The target is a mitochondrial import inner membrane translocase subunit from Mesangiospermae.

Target sequence: MATRDVDDSPELRRLLEQEKEQLMAKQMVSKLTSVCWDKCITSTPGSKLSPGETACLSNCSRRFLDMSTILTKRFKMQ

Starting antibody Fv, numbered sequentially along each chain: VH: QVQLVQSGAEVKKPGSSVKVSCKASGGTFSFSIYHWVRQAPGQGLEWIGRIIPALGLINYNQKFKGRATITADKSTSTAYMELSSLRSEDTAVYYCARASIPNPNLFQYWGQGTLVTVSS VL: QIQLTQSPSSLSASVGDRVTITCSASSSVAVIGWYQQKPGKAPKAWIYYDDNLESGVPSRFSGSGSGTDYTLTISSLQPEDFATYYCQQSYFSIVTFGGGTKVEIK

Folding the sequences together gives this model.
Amino acid sequence: MATRDVDDSPELRRLLEQEKEQLMAKQMVSKLTSVCWDKCITSTPGSKLSPGETACLSNCSRRFLDMSTILTKRFKMQ
Amino acid sequence: QVQLVQSGAEVKKPGSSVKVSCKASGGTFSFSIYHWVRQAPGQGLEWIGRIIPALGLINYNQKFKGRATITADKSTSTAYMELSSLRSEDTAVYYCARASIPNPNLFQYWGQGTLVTVSS
Amino acid sequence: QIQLTQSPSSLSASVGDRVTITCSASSSVAVIGWYQQKPGKAPKAWIYYDDNLESGVPSRFSGSGSGTDYTLTISSLQPEDFATYYCQQSYFSIVTFGGGTKVEIK
């Protein structure tokens, strides 16, 4: 990933990297939740999740994170 | 800036349980991954499991499934690992480590380690 | 249940030597990382995604490999490089470490 020129301040650079990483984490959780919920949840909202639904979400989330890692490696920019 | 501070050393008898804490500061607790790794004296690193607090997702090394319990308390920004039915071969330094969700394999931050000694 | 075999388990080398450590997986892995550990200290992340150096890691270190066979190379060993190095893989969110390679002063 290419970044724009940043001030020589190490503190500012560190802060910007932390905020970017936090934003990426939240975006990934949001996407992961959307994808896995659509795949795994077929019952009405608000009830407790069944053991089967919990297992499905766990497996889906695991596969999502693994695929993201593989894609990052395969398409590492750069 | 990110810091992981673990609970102190413990001496335990065989058959008992130990619960090690890992308090995180700096950065977001819920949107990170907390791993547990142990190292027996003179031995290598052994992964126990991990938790992603934002998702409530926990994965264990199969070797420890049934004996290890990993939890997190968002209100205190603390991750926990409990190991039951202790044996002498469980004597080790237990580390917590933090990874980001975008880089879940990179254990960038480590706690200072907690020595757990299991002896009769 | 991927096994990682590191070779050698230990080595003795002089300052200035080129050092190569290997990490062989029992089947193809998604990514390999490397960690440096000094006695009495927690491990430090050193190389991630096969060949990317963590911040602050000297350029004399490099990672390479693909599939099942990976290496960490130190082009000109320095006094501060004497440590134990561990490779790490993750596959389907299951993490495995190699047995470690201890690099000692000759």

All structures and outcomes here were computed, with each design judged by a predicted interface score and not by experiment.

## Design 1: heavy-chain 55 and 104

Heavy-chain L55I in CDR-H2 and P104L in CDR-H3 together ranked far worse than the start. L55 had rested against target V29 and L32, while P104 had only grazed target T69. The variant could not be placed reliably on the target. Either altered branching at 55 or the loss of a loop-stiffening proline may have been responsible.

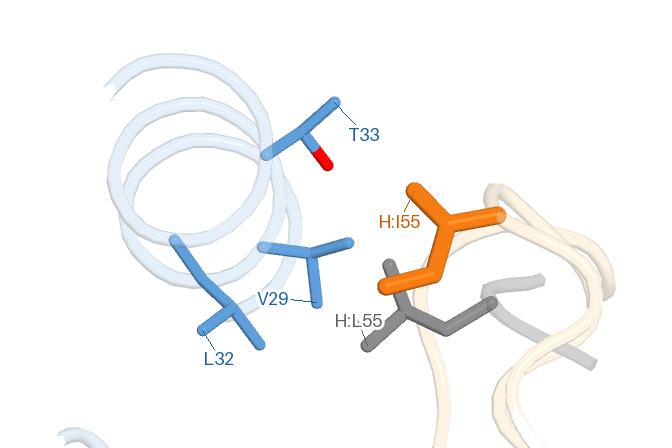
Heavy-chain L55I beside target V29, L32 and T33, with the old side chain gray, the new one orange and target residues blue. The close-ups each come from a single predicted structure, whose polar contacts are dashed; the text goes by what most predictions agree on, which may be fewer bonds.

## Design 2: heavy-chain 32

Heavy-chain S32N in CDR-H1 was a predicted gain and became the running best. Serine had made no consistent contact, whereas asparagine formed a hydrogen bond to target Q22, probably because its amide reached farther. Heavy-chain T28 gave up its packing against Q22, and heavy-chain P102 gained contact with target E21.

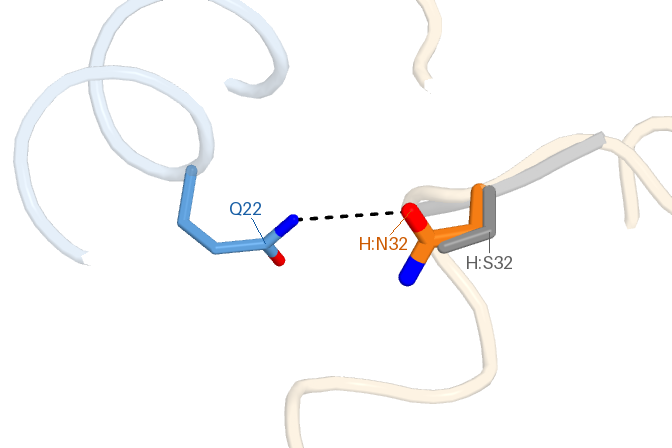
Heavy-chain S32N beside target Q22.

## Design 3: heavy-chain 59

Heavy-chain N59W in CDR-H2 ranked level with the running best and was not kept. Asparagine had lain against target R62; tryptophan instead hydrogen-bonded to target S58 and leaned on S61, which lost its contact with heavy-chain L57. The larger ring apparently exchanged contacts without net benefit.

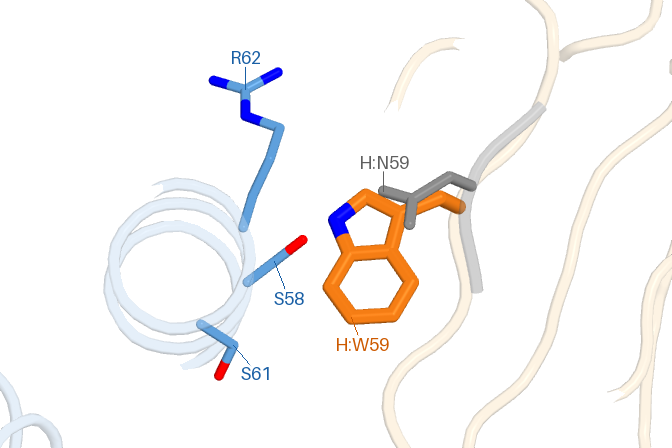
Heavy-chain N59W with target S58, S61 and R62.

## Design 4: light-chain 30 and 52

Light-chain A30T in CDR-L1 and N52K in CDR-L2 gave a better predicted binder, and both were carried forward. Threonine preserved the backbone hydrogen bond to target K73 and added packing against T69. Lysine brushed target K76 and Q78, where asparagine had made no lasting contact.

Elsewhere, light-chain F92 engaged target N59 and R62, while heavy-chain L57 left target S58 and light-chain S93 lost its backbone bond to target D66. Extra bulk at position 30 plausibly helped, but neither substitution was tested alone.

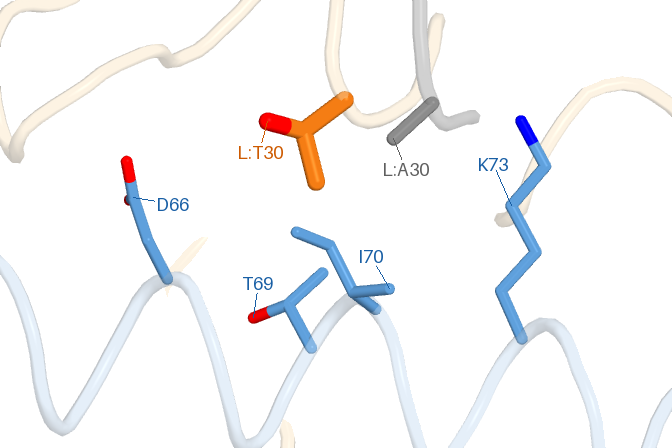
Light-chain A30T with target D66, T69, I70 and K73.

## Design 5: heavy-chain 58 and 103

Combining heavy-chain I58P in CDR-H2 with N103D in CDR-H3 caused a large predicted loss, and no dependable complex emerged. N103 had hydrogen-bonded to target E21, so aspartate would have replaced a donor with a negative charge beside another carboxylate. I58 had no regular target contact, but proline there could have distorted the backbone.

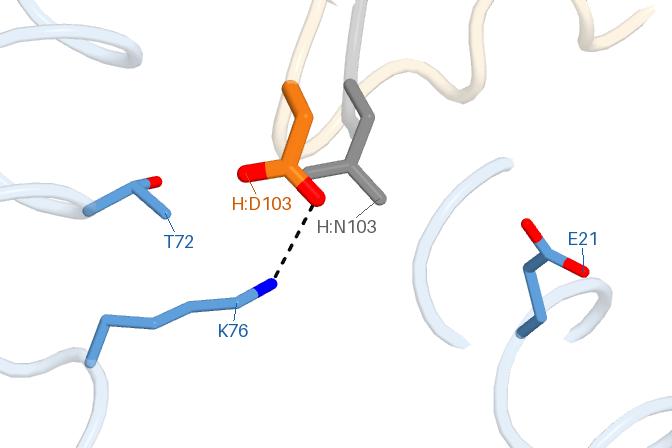
Heavy-chain N103D with target E21, T72 and K76.

## Design 6: heavy-chain 101

Heavy-chain I101V in CDR-H3 was inferior to the running best by the score. Valine retained isoleucine's contacts with target A25 and M28 and even added V29. However, target E21 lost both its packing with heavy-chain P102 and its hydrogen bond to heavy-chain N103. The shorter side chain may have reseated the loop at its neighbors' expense.

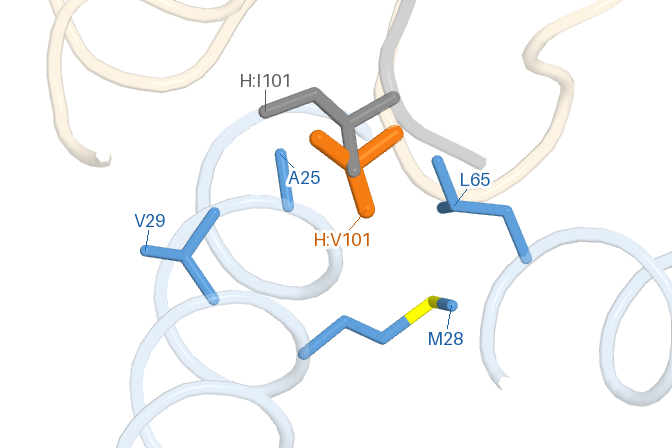
Heavy-chain I101V with target A25, M28, V29 and L65.

## Design 7: heavy-chain 31 and 101

Heavy-chain F31Y in CDR-H1 and I101Y made a far poorer predicted binder, with no trustworthy bound structure. F31 had covered target A25, K26 and V29, and I101 had sat against target A25 and M28. Both substitutions brought hydroxyls to a largely nonpolar surface, and I101Y also added considerable bulk, but this pair could not separate their effects.

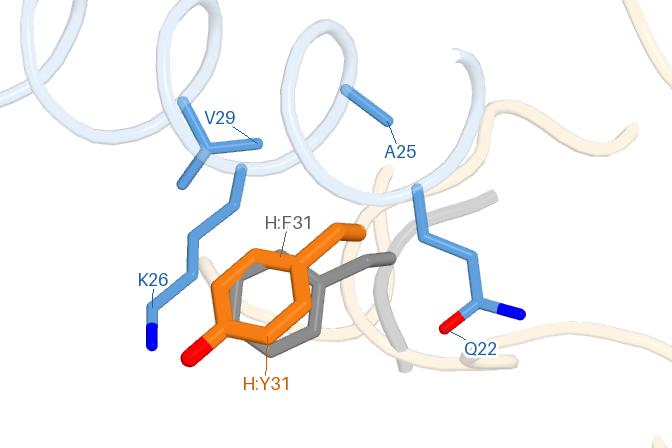
Heavy-chain F31Y with target Q22, A25, K26 and V29.

## Design 8: heavy-chain 28 and 54

With heavy-chain T28Q in CDR-H1 and A54K in CDR-H2, the design ranked worse. Before and after, position 28 only skimmed target Q22 and position 54 only skimmed target V29, so local contacts did not explain the result. Farther away, light-chain F92 lost its packing against target N59 and its backbone bond to target R62.

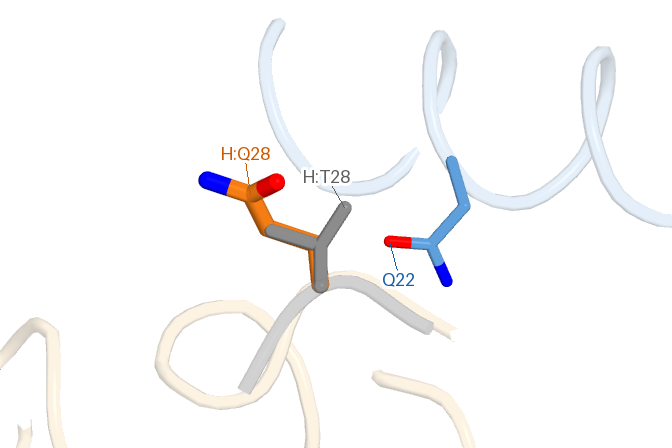
Heavy-chain T28Q beside target Q22.

## Design 9: heavy-chain 101 and light-chain 51

Heavy-chain I101F with light-chain D51L in CDR-L2 was far inferior by the score. Neither residue at light-chain 51 engaged the target steadily. Phenylalanine kept target M28 but traded A25 for F64 and L65. Heavy-chain R50 and P104 also settled against target L65, and P104 against target S68, while heavy-chain S100 and P102 lost their hold on target E21.

As in design 6, new nonpolar contacts came with losses at E21. That suggested a displaced CDR-H3, although an indirect effect of D51L remained possible.

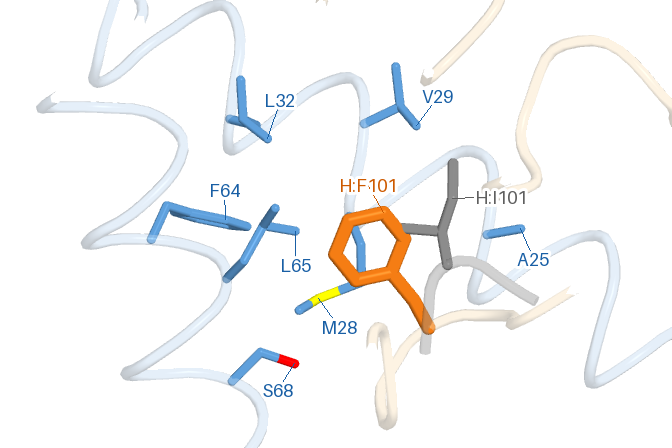
Heavy-chain I101F with target A25, M28, V29, L32, F64, L65 and S68.

## Design 10: heavy-chain 57 and light-chain 92

Heavy-chain L57Y in CDR-H2 and light-chain F92Y in CDR-L3 produced a predicted loss. Where leucine had scarcely reached target S61, Y57 spread across target S58, S61, R62 and L65. Y92, however, lost phenylalanine's contacts with target N59, R62 and R63, keeping only the backbone bond to D66. Light-chain S93 regained its own backbone bond to D66. The two tyrosines may have competed for room around target R62.

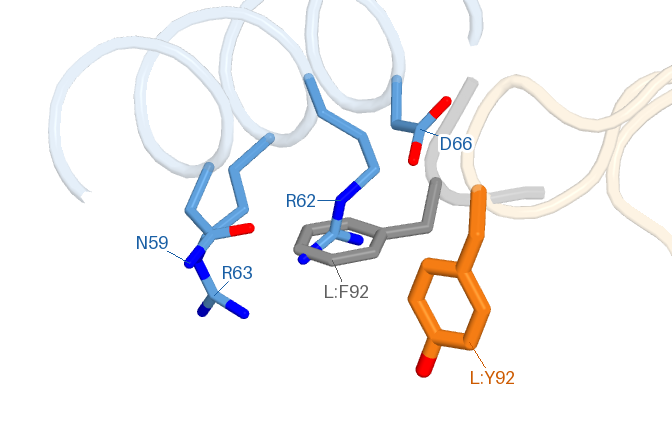
Light-chain F92Y with target N59, R62, R63 and D66.

## Design 11: heavy-chain 32 and 101

Heavy-chain N32R and I101T ranked far worse than the running best, and the binding arrangement became uncertain. Arginine put a long, charged side chain where asparagine had lightly touched target Q22. Threonine put a smaller, polar one where isoleucine had met the nonpolar target A25 and M28. Either mismatch could have accounted for the loss.

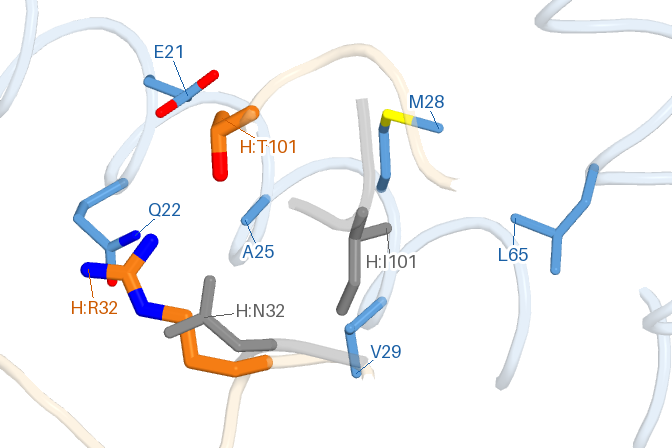
Heavy-chain I101T and N32R laid onto the earlier design's pose, with target E21, Q22, A25, M28, V29 and L65.

## Design 12: light-chain 91 and 94

Light-chain Y91L and I94L in CDR-L3 left the ranking essentially unchanged and were not retained. Position 91 went from a glancing contact to packing against target D66, while position 94 lost its faint contact with target R62. Light-chain F92 shifted its packing from target N59, R62 and R63 to D66. Light-chain S93 recovered its backbone bond to D66, and heavy-chain L57 returned to target S58. These gains and losses seemed to cancel.

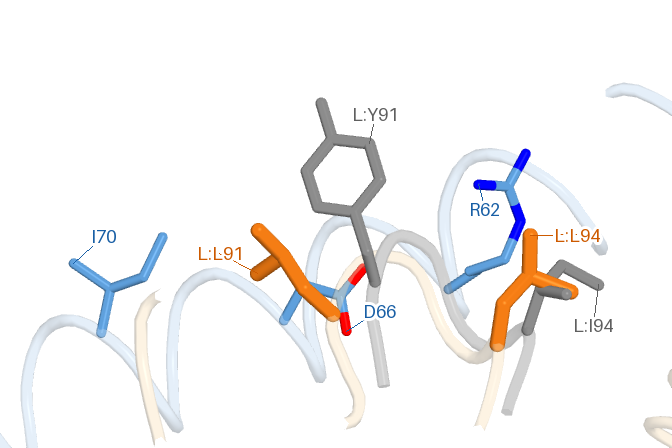
Light-chain Y91L and I94L with target R62, D66 and I70.

## Design 13: heavy-chain 50 and light-chain 30

Heavy-chain R50F in CDR-H2 with light-chain T30L was superior by the score and became the running best. Leucine kept the backbone bond to target K73 and extended threonine's packing from target T69 to D66 and I70, as suits a longer nonpolar side chain lying along a helix.

R50 had lain marginally against target R62 and L65, whereas phenylalanine made no persistent contact. Removing a positive charge near R62 may have eased repulsion. Heavy-chain N59 gained a hydrogen bond to R62, and heavy-chain A54 and L57 closed onto target V29 and S58, respectively. The credit could not be divided between the substitutions.

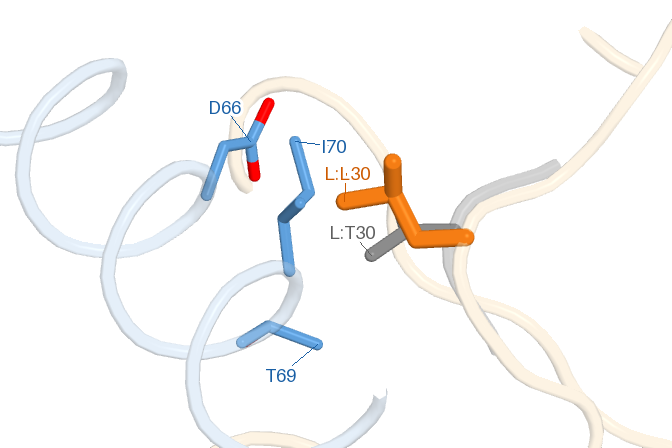
Light-chain T30L with target D66, T69 and I70.

## Design 14: heavy-chain 31 and light-chain 92

Heavy-chain F31Y with light-chain F92S gave a comparable predicted binder, so the running best stood. Tyrosine covered target A25, K26 and V29 as phenylalanine had, pointing to I101Y as the likelier problem in design 7. Serine kept the backbone bond to target D66 but shed the contacts with target N59, R62 and R63. Heavy-chain N59 also let go of R62. The contacts did not explain why these losses cost so little.

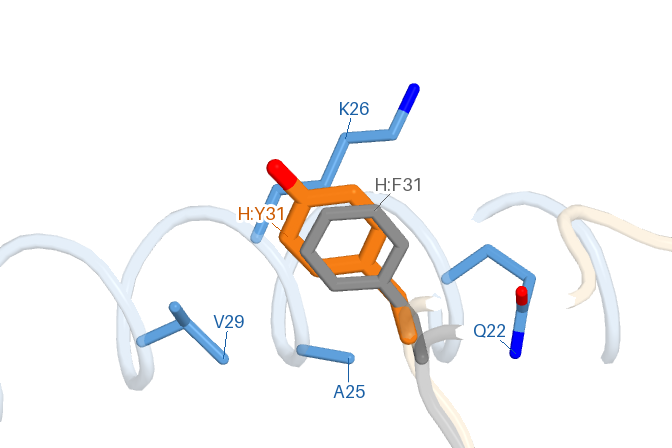
Heavy-chain F31Y with target Q22, A25, K26 and V29.

## Design 15: heavy-chain 54

Heavy-chain A54V brought neither a predicted gain nor a loss, and alanine stayed. Both residues lay against target V29, but with valine present, heavy-chain L55 no longer did. The larger side chain appeared merely to take over its neighbor's share of that surface.

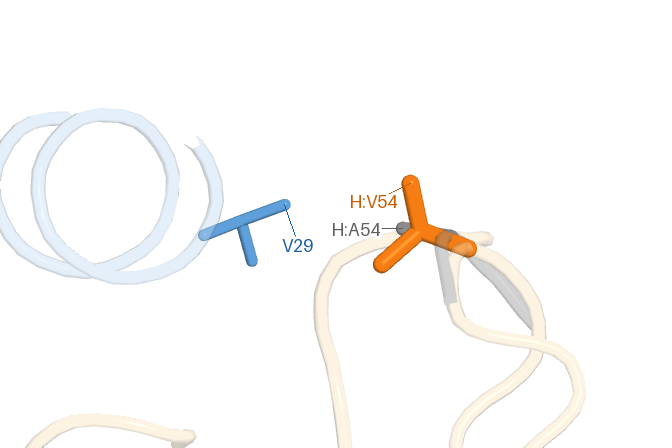
Heavy-chain A54V beside target V29.

## Design 16: light-chain 92

Light-chain F92M ranked about the same as the running best and was not adopted. Methionine retained packing against target R62 and R63 and the backbone bond to D66, but lost target N59 and the backbone bond to R62. Heavy-chain N59 also stopped packing against R62. Together with design 14, this suggested that the aromatic ring was dispensable.

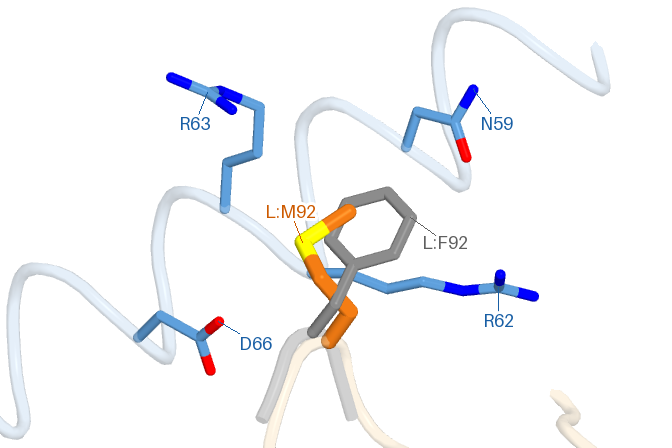
Light-chain F92M with target N59, R62, R63 and D66.

## Design 17: light-chain 31 and 92

Light-chain V31F in CDR-L1 and F92D led to a large predicted loss, leaving no credible model of the complex. V31 had fitted against target T69 and K73, where phenylalanine may have been too bulky. F92 had formed backbone bonds to target R62 and D66, and aspartate may have been repelled by D66 despite the nearby arginines.

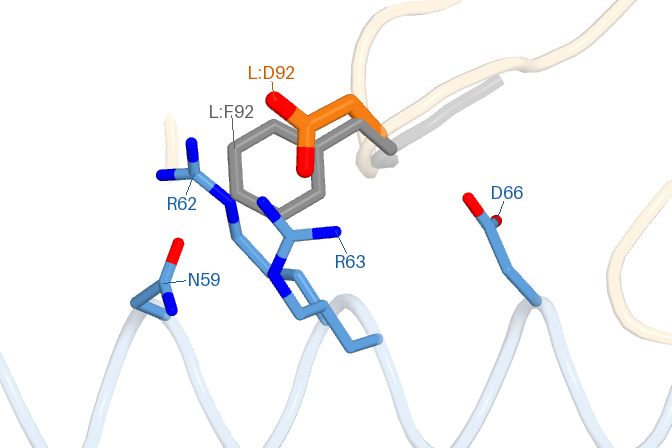
Light-chain F92D laid onto the earlier design's pose, with target N59, R62, R63 and D66.

## The final design

Design 13 was the best overall, carrying heavy-chain S32N and R50F and light-chain A30L (by way of threonine) and N52K. It ranked far better than the start, and its interface was predicted with moderate confidence.

Final sequence: VH: QVQLVQSGAEVKKPGSSVKVSCKASGGTFSFNIYHWVRQAPGQGLEWIGFIIPALGLINYNQKFKGRATITADKSTSTAYMELSSLRSEDTAVYYCARASIPNPNLFQYWGQGTLVTVSS VL: QIQLTQSPSSLSASVGDRVTITCSASSSVLVIGWYQQKPGKAPKAWIYYDDKLESGVPSRFSGSGSGTDYTLTISSLQPEDFATYYCQQSYFSIVTFGGGTKVEIK

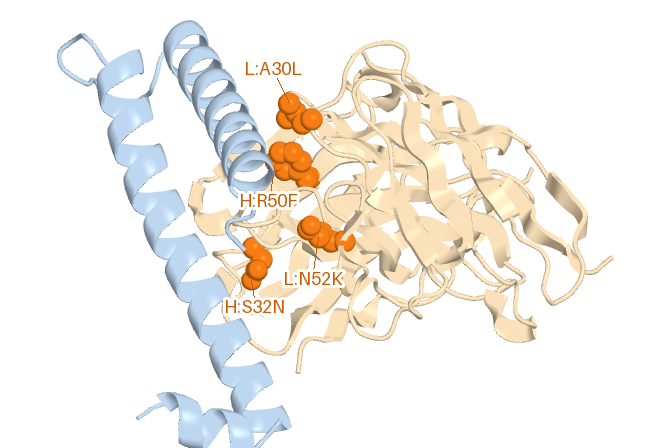
The whole final complex, with the target pale blue, the binder pale orange and side chains that differ from the start as orange spheres.

## What the predictions favored

Against target A25, M28, V29 and L32, the predictions favored well-fitted, largely nonpolar heavy-chain residues: an aromatic ring at 31, leucine at 55, isoleucine at 101 and proline at 102. Position 101 appeared especially demanding, since every design that changed it ranked worse, although only valine was tested alone. Beside this patch, neutral hydrogen-bonding groups were favored, with heavy-chain N32 facing target Q22 and heavy-chain S100 and N103 facing target E21.

From target D66 to K73, the favored light chain offered leucine at 30, a compact valine at 31, Y49 against target T72 and K73, and D50 in a salt bridge with K73. At light-chain 92, phenylalanine, methionine and serine were all tolerated, each keeping the backbone bond to target D66. Light-chain L30 and K52 and heavy-chain F50 were supported only as members of pairs.

The predictions argued against resizing heavy-chain 101 or trading away contacts with target E21. Less certainly, because the evidence came from paired substitutions, they disfavored acidic side chains near target E21 or D66, added bulk at light-chain 31, and adding proline at heavy-chain 58 or removing it at 104. A new contact was seldom a predicted gain when neighboring residues lost theirs.